Our target was a cupin domain-containing protein from Streptomycetaceae: MSHEPMQMQVLDVHEVEPVEVAPGITRRRLPATPRARGWMYDFAPGAQWPEEDVHEAEERYYVISGEFIDCGHRLGPGSYVVFAPGSTHRPRTETGARMLGISILTR

Our starting binder was a nanobody of 117 residues: QLQLVESGGGLVQAGGSLRLSCTASGSTDYMGWFRQGPGKEREFVAYIDTLYDTTYYADSVKGRFTISRDNAKNTLYLQMNSLKSEDTAVYYCAADDNETLHFKYVWGKGTRVTVSS

Co-folded model of the target and the binder:
């Protein structure tokens, strides 16, 4: 797979308008390629993803701020999490939290 | 839930042209075309990120195919020129699902393209 016009794409994520995607949860969609997707998620205090999320691809997230409670773990800033395809989770936060998420697409 | 409906497939002679369409039932920022030829795995053809104005093409179609989108109609197009017998496949529209926390494709049912010599 190849593409020609774009070698580097730069974005200040703070300039991206967040969109509410569930109660108390906003998402910023980041530049995508055929091989990967990226998001920034903000969870308000007390927010939880509304249902079990099932991963079709390898998913990763990095906790930027606050604390996520996910799969029996408390994950503070600097936590780096990897989920294999087929895994499930339903993250929540008590205090509010922000993460950078990346999906690795297999095709 | 988002739904995708492809149209425009058919029988065409080699060297000819065909335009595929895919209408989405709602707004999405990321859409693309995949295809599955006889006895082959589904493969990437073209992709458009309309949020950041980027397009990508498989090497096998670069220069011959053009992806575009009419945002007002939620419709994705694939203009296929200089068609070859190897382009024979079922062409699938795909879009990112906007209702899940992480990545998921929503797929159309496909439209058949047959290129005859």
């Amino acid at each position: 797979m190849s593409h020609e016009p774009m070698q580097m794409q730069v974005l200040d994520v703070h300039e991206v308008e967040p969109v509410e995607v569930a109660p108390g949860i906003t998402r910023r969609r980041l530049p995508a390629t055929p091989r990967a997707r990226g998001w920034m998620y903000d969870f308000a205090p007390g927010a939880q993803w509304p249902e079990e999320d099932v991963h079709e691809a390898e998913e990763r997230y990095y906790v930027i701020s606050g604390e996520f409670i996910d799969c029996g773990h408390r994950l503070g800033p600097g936590s780096y999490v990897v989920f294999a395809p087929g895994s499930t989770h339903r993250p929540r936060t008590e205090t509010g939290a922000r993460m950078l998420g990346i999906s690795i697409l297999t095709r | 839930q988002l739904q995708l409906v492809e149209s425009g497939g058919g029988l065409v002679q080699a060297g000819g042209s065909l335009r595929l369409s895919c209408t989405a039932s709602g707004s999405t920022d990321y859409m693309g075309w995949f295809r599955q030829g006889p006895g082959k795995e589904r493969e990437f053809v073209a992709y458009i990120d309309t949020l950041y104005d980027t397009t990508y093409y498989a090497d096998s179609v670069k220069g011959r195919f053009t992806i575009s989108r009419d945002n007002a109609k939620n419709t994705l197009y694939l203009q296929m020129n200089s068609l070859k017998s190897e382009d024979t496949a079922v062409y699938y529209c795909a879009a990112d699902d906007n209702e899940t926390l992480h990545f998921k494709y929503v797929w159309g049912k496909g439209t058949r393209v047959t290129v005859s010599s």

The site spanned several target strands and their neighboring loops. On one side, the target's Arg29 through Pro34 and nearby Arg37 met a group of binder tyrosines and aspartates. On the other, the binder's long CDR3 loop lay against the target's aromatic Trp39, Tyr41 and Trp49 and its polar Asp53, His55, Glu59 and His89.

Residues are numbered sequentially along each chain, without an antibody numbering scheme. Every structure was computed, and every effect came from comparing predicted interfaces rather than from measurement.

## Tyr52 to Gly and Leu101 to Phe

We begin with a substitution on each side of the site. The binder's Tyr52 rested against the target's Leu11, Leu30 and Pro31 and hydrogen-bonded to its Arg29 backbone, while Leu101 sat among target Tyr41, Trp49, Asp53 and Pro91. Once they became Gly and Phe, the binder was predicted to grip far more loosely than the starting design. No reliable pose emerged, so neither substitution could be singled out.

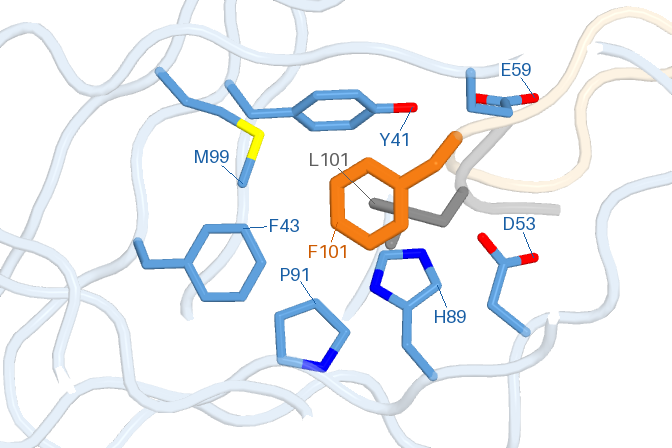
Leu101 to Phe near target Tyr41, Asp53 and Pro91, with the old side chain gray, the new one orange and target residues blue. Throughout, dashed lines are the polar contacts of just the one model drawn; some don't hold up in repeat predictions, and the text doesn't count them.

## Tyr30 to Glu and Tyr47 to Asp

Binder Tyr30 touched the target's Arg29 and Ala32, and Tyr47 covered its Ala32, Thr33, Pro34 and Arg37. With both made acidic, the mutant was expected to bind about equally well. Glu30 formed salt bridges to both target arginines, but Asp47 only grazed Arg37, and binder Asp96 lost its own salt bridge there. The gains and losses may have cancelled.

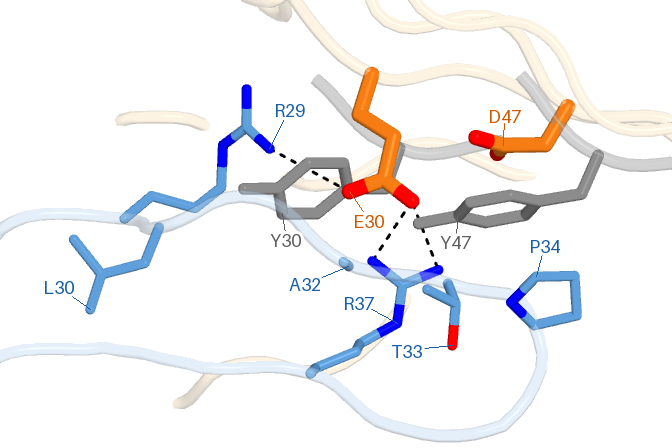
Tyr30 to Glu and Tyr47 to Asp beside target Arg29, Ala32, Pro34 and Arg37.

## Leu51 to Asp

The binder's Leu51 leaned on target Arg29. With Asp in its place, predicted affinity was roughly maintained. Asp51 kept the contact and added a salt bridge, which perhaps gained little because charged groups must shed water to pair up.

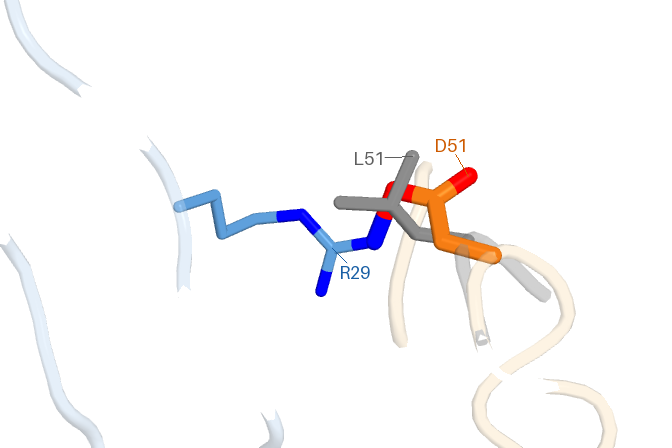
Leu51 to Asp next to target Arg29.

## Asp49 to Ile and Thr100 to Ala

Binder Asp49 hydrogen-bonded to the backbone of target Ala32, and Thr100 used its own backbone to bond with target Arg27. The computed effect of replacing them was strongly unfavorable. The mutant could not be placed with confidence. Ile cannot make Asp's side-chain hydrogen bond, which offered one possible reason, but neither substitution was tried alone.

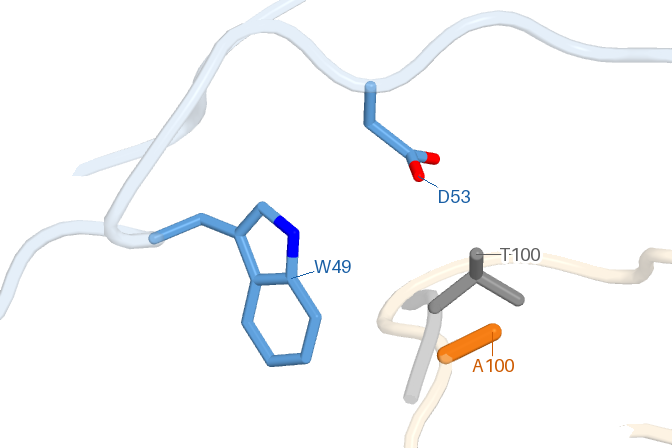
Thr100 to Ala, with the mutant laid onto the earlier pose, near target Trp49 and Asp53.

## Lys104 to Arg

The binder's Lys104 lay against target Glu56. Following its substitution by Arg, modelled binding was essentially unaltered. Arg104 kept that contact and formed a salt bridge, but exchanging one long, positive side chain for another apparently mattered little.

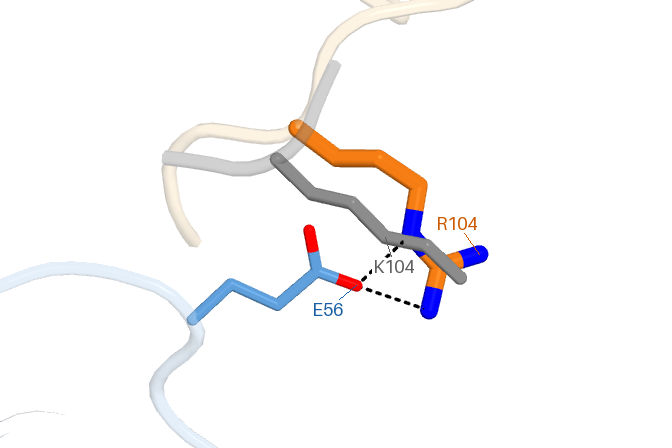
Lys104 to Arg beside target Glu56.

## Asp96 to Trp and Asn98 to Trp

In the binder's long loop, Asp96 made a salt bridge with target Arg37, and the Asn98 backbone bonded to target Arg27. By the model's reckoning, the double tryptophan mutant was a much weaker binder than the best design so far. Its position on the target was uncertain. Lost charge pairing or crowding by the large rings could have been responsible.

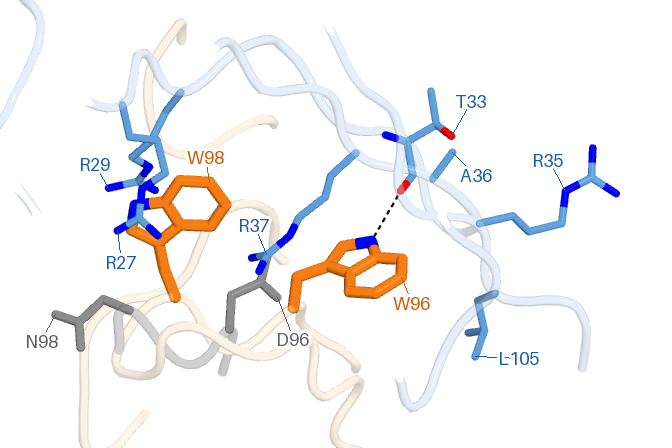
Asp96 to Trp and Asn98 to Trp near target Arg27, Arg29 and Arg37.

## Tyr52 to Val and His102 to Leu

Binder Tyr52 covered the patch around target Pro31, while His102 hydrogen-bonded to the target's His55, Glu59 and His89. With Val and Leu in their places, the expected grip was far looser than that of the best design so far. There was no dependable pose, so contacts could not tell us which loss mattered.

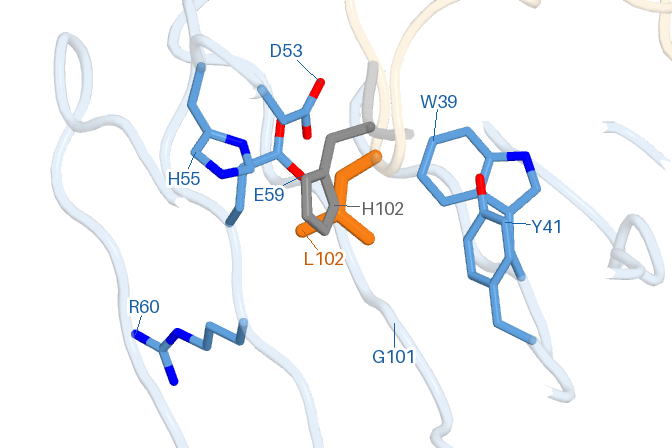
His102 to Leu among target Trp39, Tyr41, His55 and Glu59.

## Leu101 to Arg and Phe103 to Met

Binder Leu101 nestled by the target's Tyr41 and Trp49, and Phe103 touched its Arg37, Trp39, Ser103 and Leu105. The mutant carrying Arg and Met was predicted to bind far worse. It had no convincing placement. A charge among those aromatic rings may have been costly, as may the loss of the flat Phe ring.

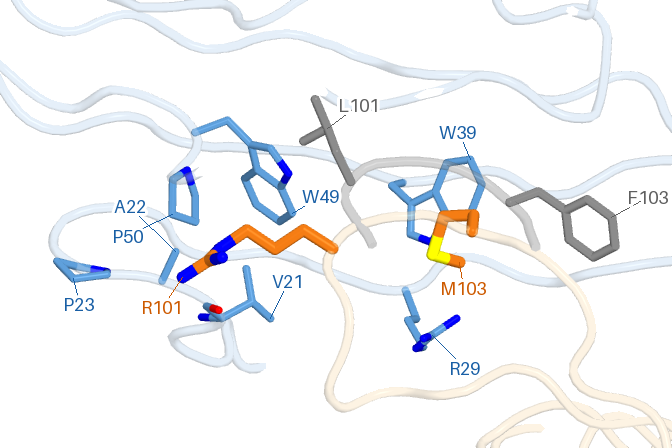
Leu101 to Arg and Phe103 to Met, overlaid on the earlier pose, near target Arg29, Trp39 and Trp49.

## Tyr30 to Leu

Still in the starting design, Tyr30 lay on target Arg29 and Ala32 and hydrogen-bonded to the backbone of the target's own Leu30. When this tyrosine became Leu, predicted affinity increased greatly, and the mutant became the best design so far.

The leucine kept the packing and gave up the hydrogen bond. Elsewhere, binder Asp49 gained a salt bridge to target Arg29, and binder Lys62 gained one to target Glu4, although binder Tyr47 lost some packing. A more compact hydrophobic side chain may have let the surfaces settle together differently.

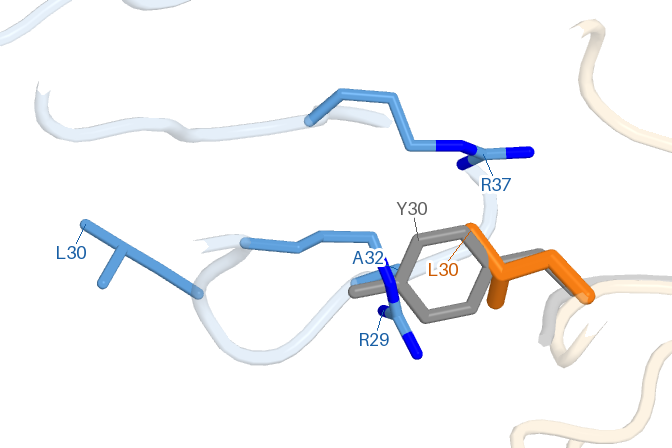
Tyr30 to Leu against target Arg29, Leu30, Ala32 and Arg37.

## Tyr52 to Gln and Phe103 to Leu

With binder Leu30 carried forward, Tyr52 touched target Leu11 and Arg29 through Pro31, and Phe103 touched target Arg37, Ser103 and Leu105. Replacing the two rings was computed to be highly unfavorable for binding. Gln52 made only a hydrogen bond to the target's Val10 backbone, and Leu103 shifted to target Arg27 and Arg29. Neither seemed to supply the broad packing of an aromatic ring.

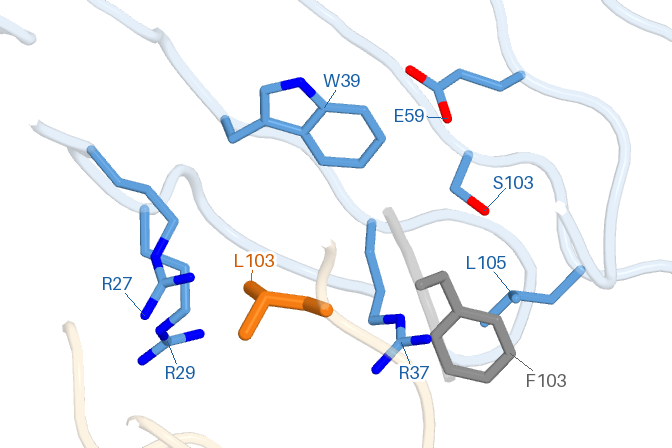
Phe103 to Leu with target Arg27, Arg29, Arg37 and Leu105.

## Thr54 to Ile

The binder's Thr54 rested on Pro5, near the target's amino terminus. Following the change to Ile, predicted binding was reduced. Ile54 met target Gln9 instead, and the binder lost both the Lys62 salt bridge to target Glu4 and the Asn98 backbone bond to target Arg27. The larger side chain may have nudged the partners out of alignment.

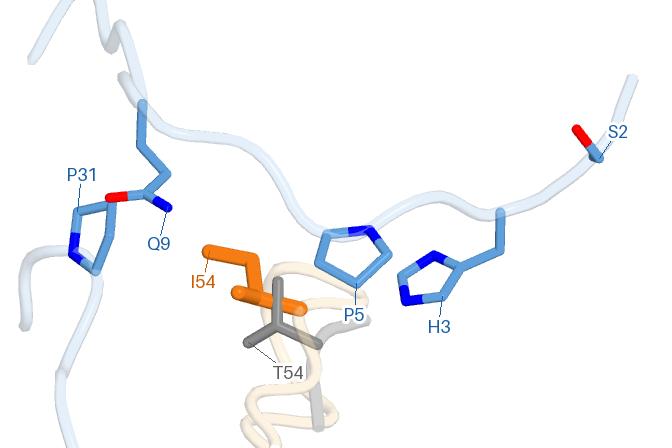
Thr54 to Ile near target Pro5, Gln9 and Pro31.

## Tyr52 to Val and Leu101 to Phe

Binder Tyr52 occupied its usual patch, while Leu101 touched target Trp49 and bonded through its backbone to target Tyr41. The model rated this mutant a far weaker binder than the best design so far. Val52 reached only target Pro31, and Phe101 lay against target Val21, Trp49 and Pro50 without the backbone bond. Plausibly one side chain was too short, the other too bulky, or both.

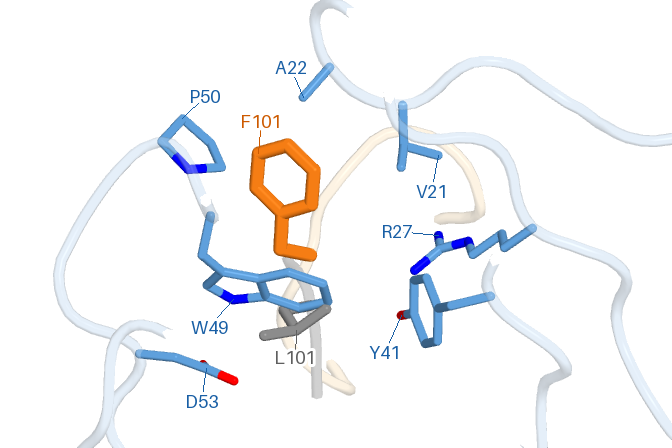
Leu101 to Phe among target Val21, Tyr41, Trp49 and Pro50.

## Leu30 to Tyr and Asp53 to Gly

The binder's Leu30 contacted target Arg29 and Ala32, and the binder's Asp53 hydrogen-bonded to target Ser2. Once both substitutions were made, the modelled grip was much looser. Tyr30 recovered its hydrogen bond to the target backbone but no longer lay on Arg29, and Gly53 made no lasting contact. Given the earlier comparison at position 30, restoring tyrosine likely explained at least part of the drop.

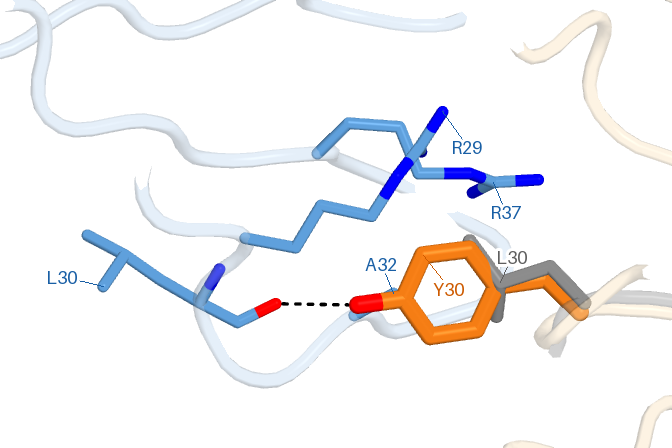
Leu30 to Tyr beside target Arg29, Leu30, Ala32 and Arg37.

## Leu30 to Val

Here binder Leu30, which spanned target Arg29 and Ala32, was shortened by one carbon. The mutant was expected to bind worse. Val30 still touched Ala32 but fell short of Arg29. Taken with the tyrosine result, this suggested a position that rewarded reach without excess bulk.

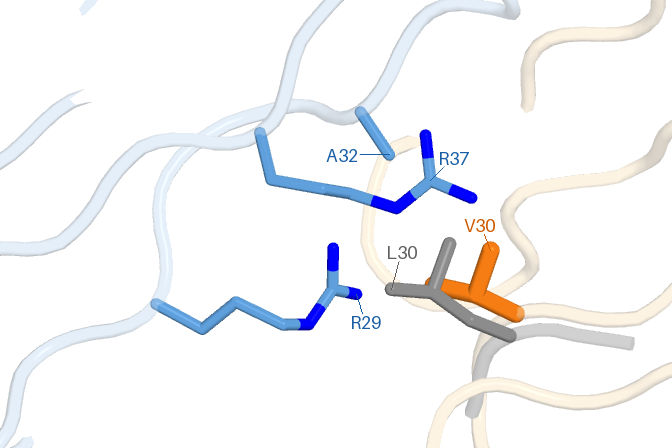
Leu30 to Val near target Arg29, Ala32 and Arg37.

## His102 to Phe and Tyr105 to Glu

Binder His102 now touched target Asp53 and His55, hydrogen-bonding to Asp53 and the Val54 backbone, while binder Tyr105 bonded to target Arg37. With Phe and Glu installed, predicted affinity increased, and both were carried forward alongside Leu30.

Phe102 settled among the target's Trp39, His55, Glu59, Tyr61 and His89. Glu105 formed salt bridges with target Arg37 and Arg107 and a backbone hydrogen bond to target Glu56. A nonpolar ring in a ring-lined pocket and an acid between arginines both made chemical sense, but their contributions could not be separated.

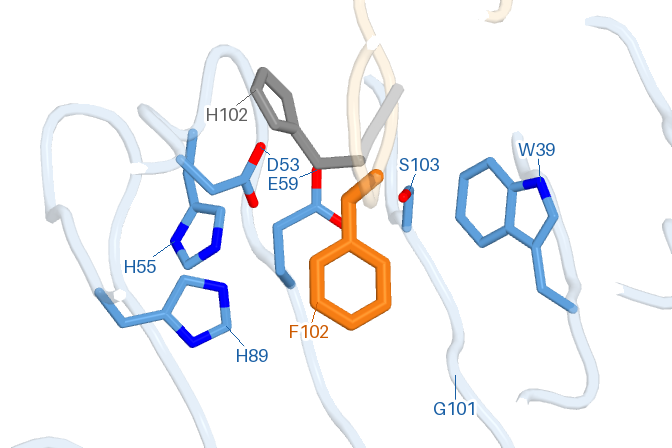
His102 to Phe among target Trp39, His55, Glu59 and His89.

## Tyr52 to Val and Phe103 to Glu

In this updated binder, Tyr52 still covered target Leu11 and Arg29 through Pro31, and Phe103 met target Arg37, Glu56 and Leu105. The predicted effect of substituting both was severely unfavorable. Val52 had no stable contact, while Glu103 moved to a salt bridge with target Arg27 and a hydrogen bond with target Trp39. These polar links apparently could not make up for the lost packing.

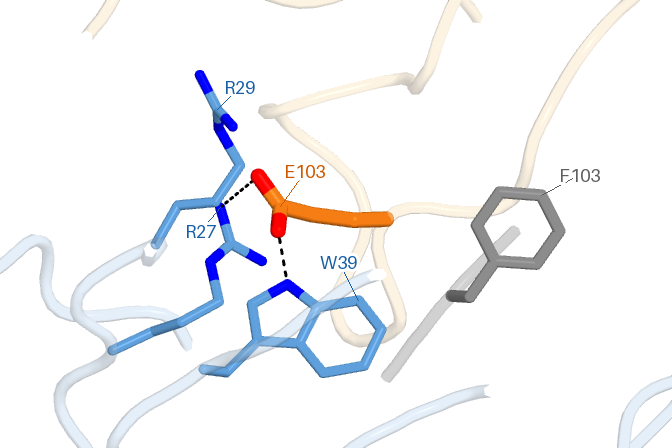
Phe103 to Glu, with the old binder laid onto the new pose, near target Arg27, Arg29 and Trp39.

## Leu51 to Gln and Asn98 to Glu

Binder Leu51 rested on target Arg29, and the Asn98 backbone bonded to target Arg27. Following these substitutions, computed binding was enhanced, and both were kept. Gln51 preserved the packing on Arg29 and added a hydrogen bond, while Glu98 retained the backbone bond. Glutamine's reach and polar tip may have helped, or the added negative charge near the target's arginines, but neither was tested alone.

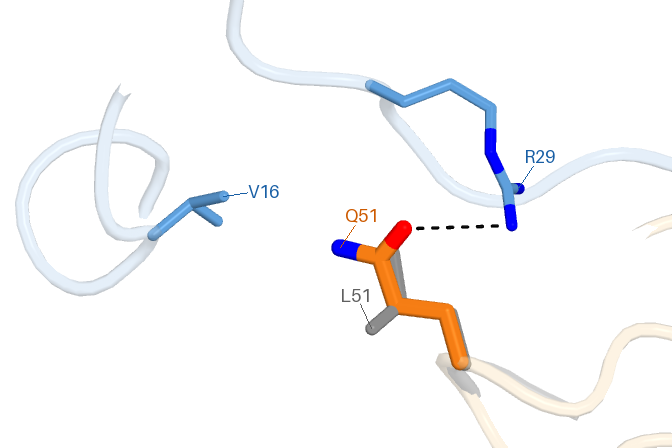
Leu51 to Gln beside target Val16 and Arg29.

## What the predictions favored

That last mutant was the best overall, predicted to bind far better than the start and modelled with a confident interface. It carried Tyr30 to Leu, Leu51 to Gln, Asn98 to Glu, His102 to Phe and Tyr105 to Glu.

Its sequence was: QLQLVESGGGLVQAGGSLRLSCTASGSTDLMGWFRQGPGKEREFVAYIDTQYDTTYYADSVKGRFTISRDNAKNTLYLQMNSLKSEDTAVYYCAADDEETLFFKEVWGKGTRVTVSS

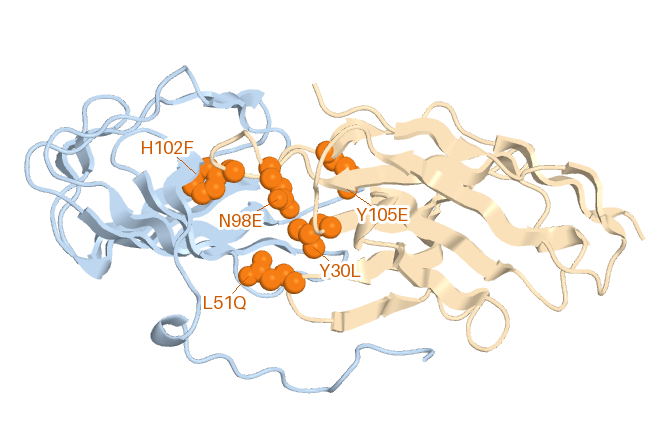
The whole final complex, with the target pale blue, the binder pale orange and the side chains that differ from the start as orange spheres.

So what did this target want? Around its Arg29 and Ala32, the predictions favored a medium-sized hydrophobic residue at binder position 30, where Leu beat both Tyr and Val in single substitutions. They also favored keeping binder Tyr52, Leu101 and Phe103 for packing. Every mutant that replaced one of those fared far worse, although each carried two substitutions.

The target's arginines were best met by acids at binder positions 49, 96 and 105, with Gln51 against Arg29. Binder Phe102, which arrived together with Glu105, filled the pocket by target Trp39, while the backbone of binder positions 98, 100, 101 and 103 tied the long loop to the target.

The predictions argued against shrinking the binder's aromatic residues at 52 and 103, enlarging Leu101 or Thr54, and putting tryptophans at both 96 and 98. Extra salt bridges alone were not enough: the favored designs added polar contacts while preserving the central hydrophobic packing.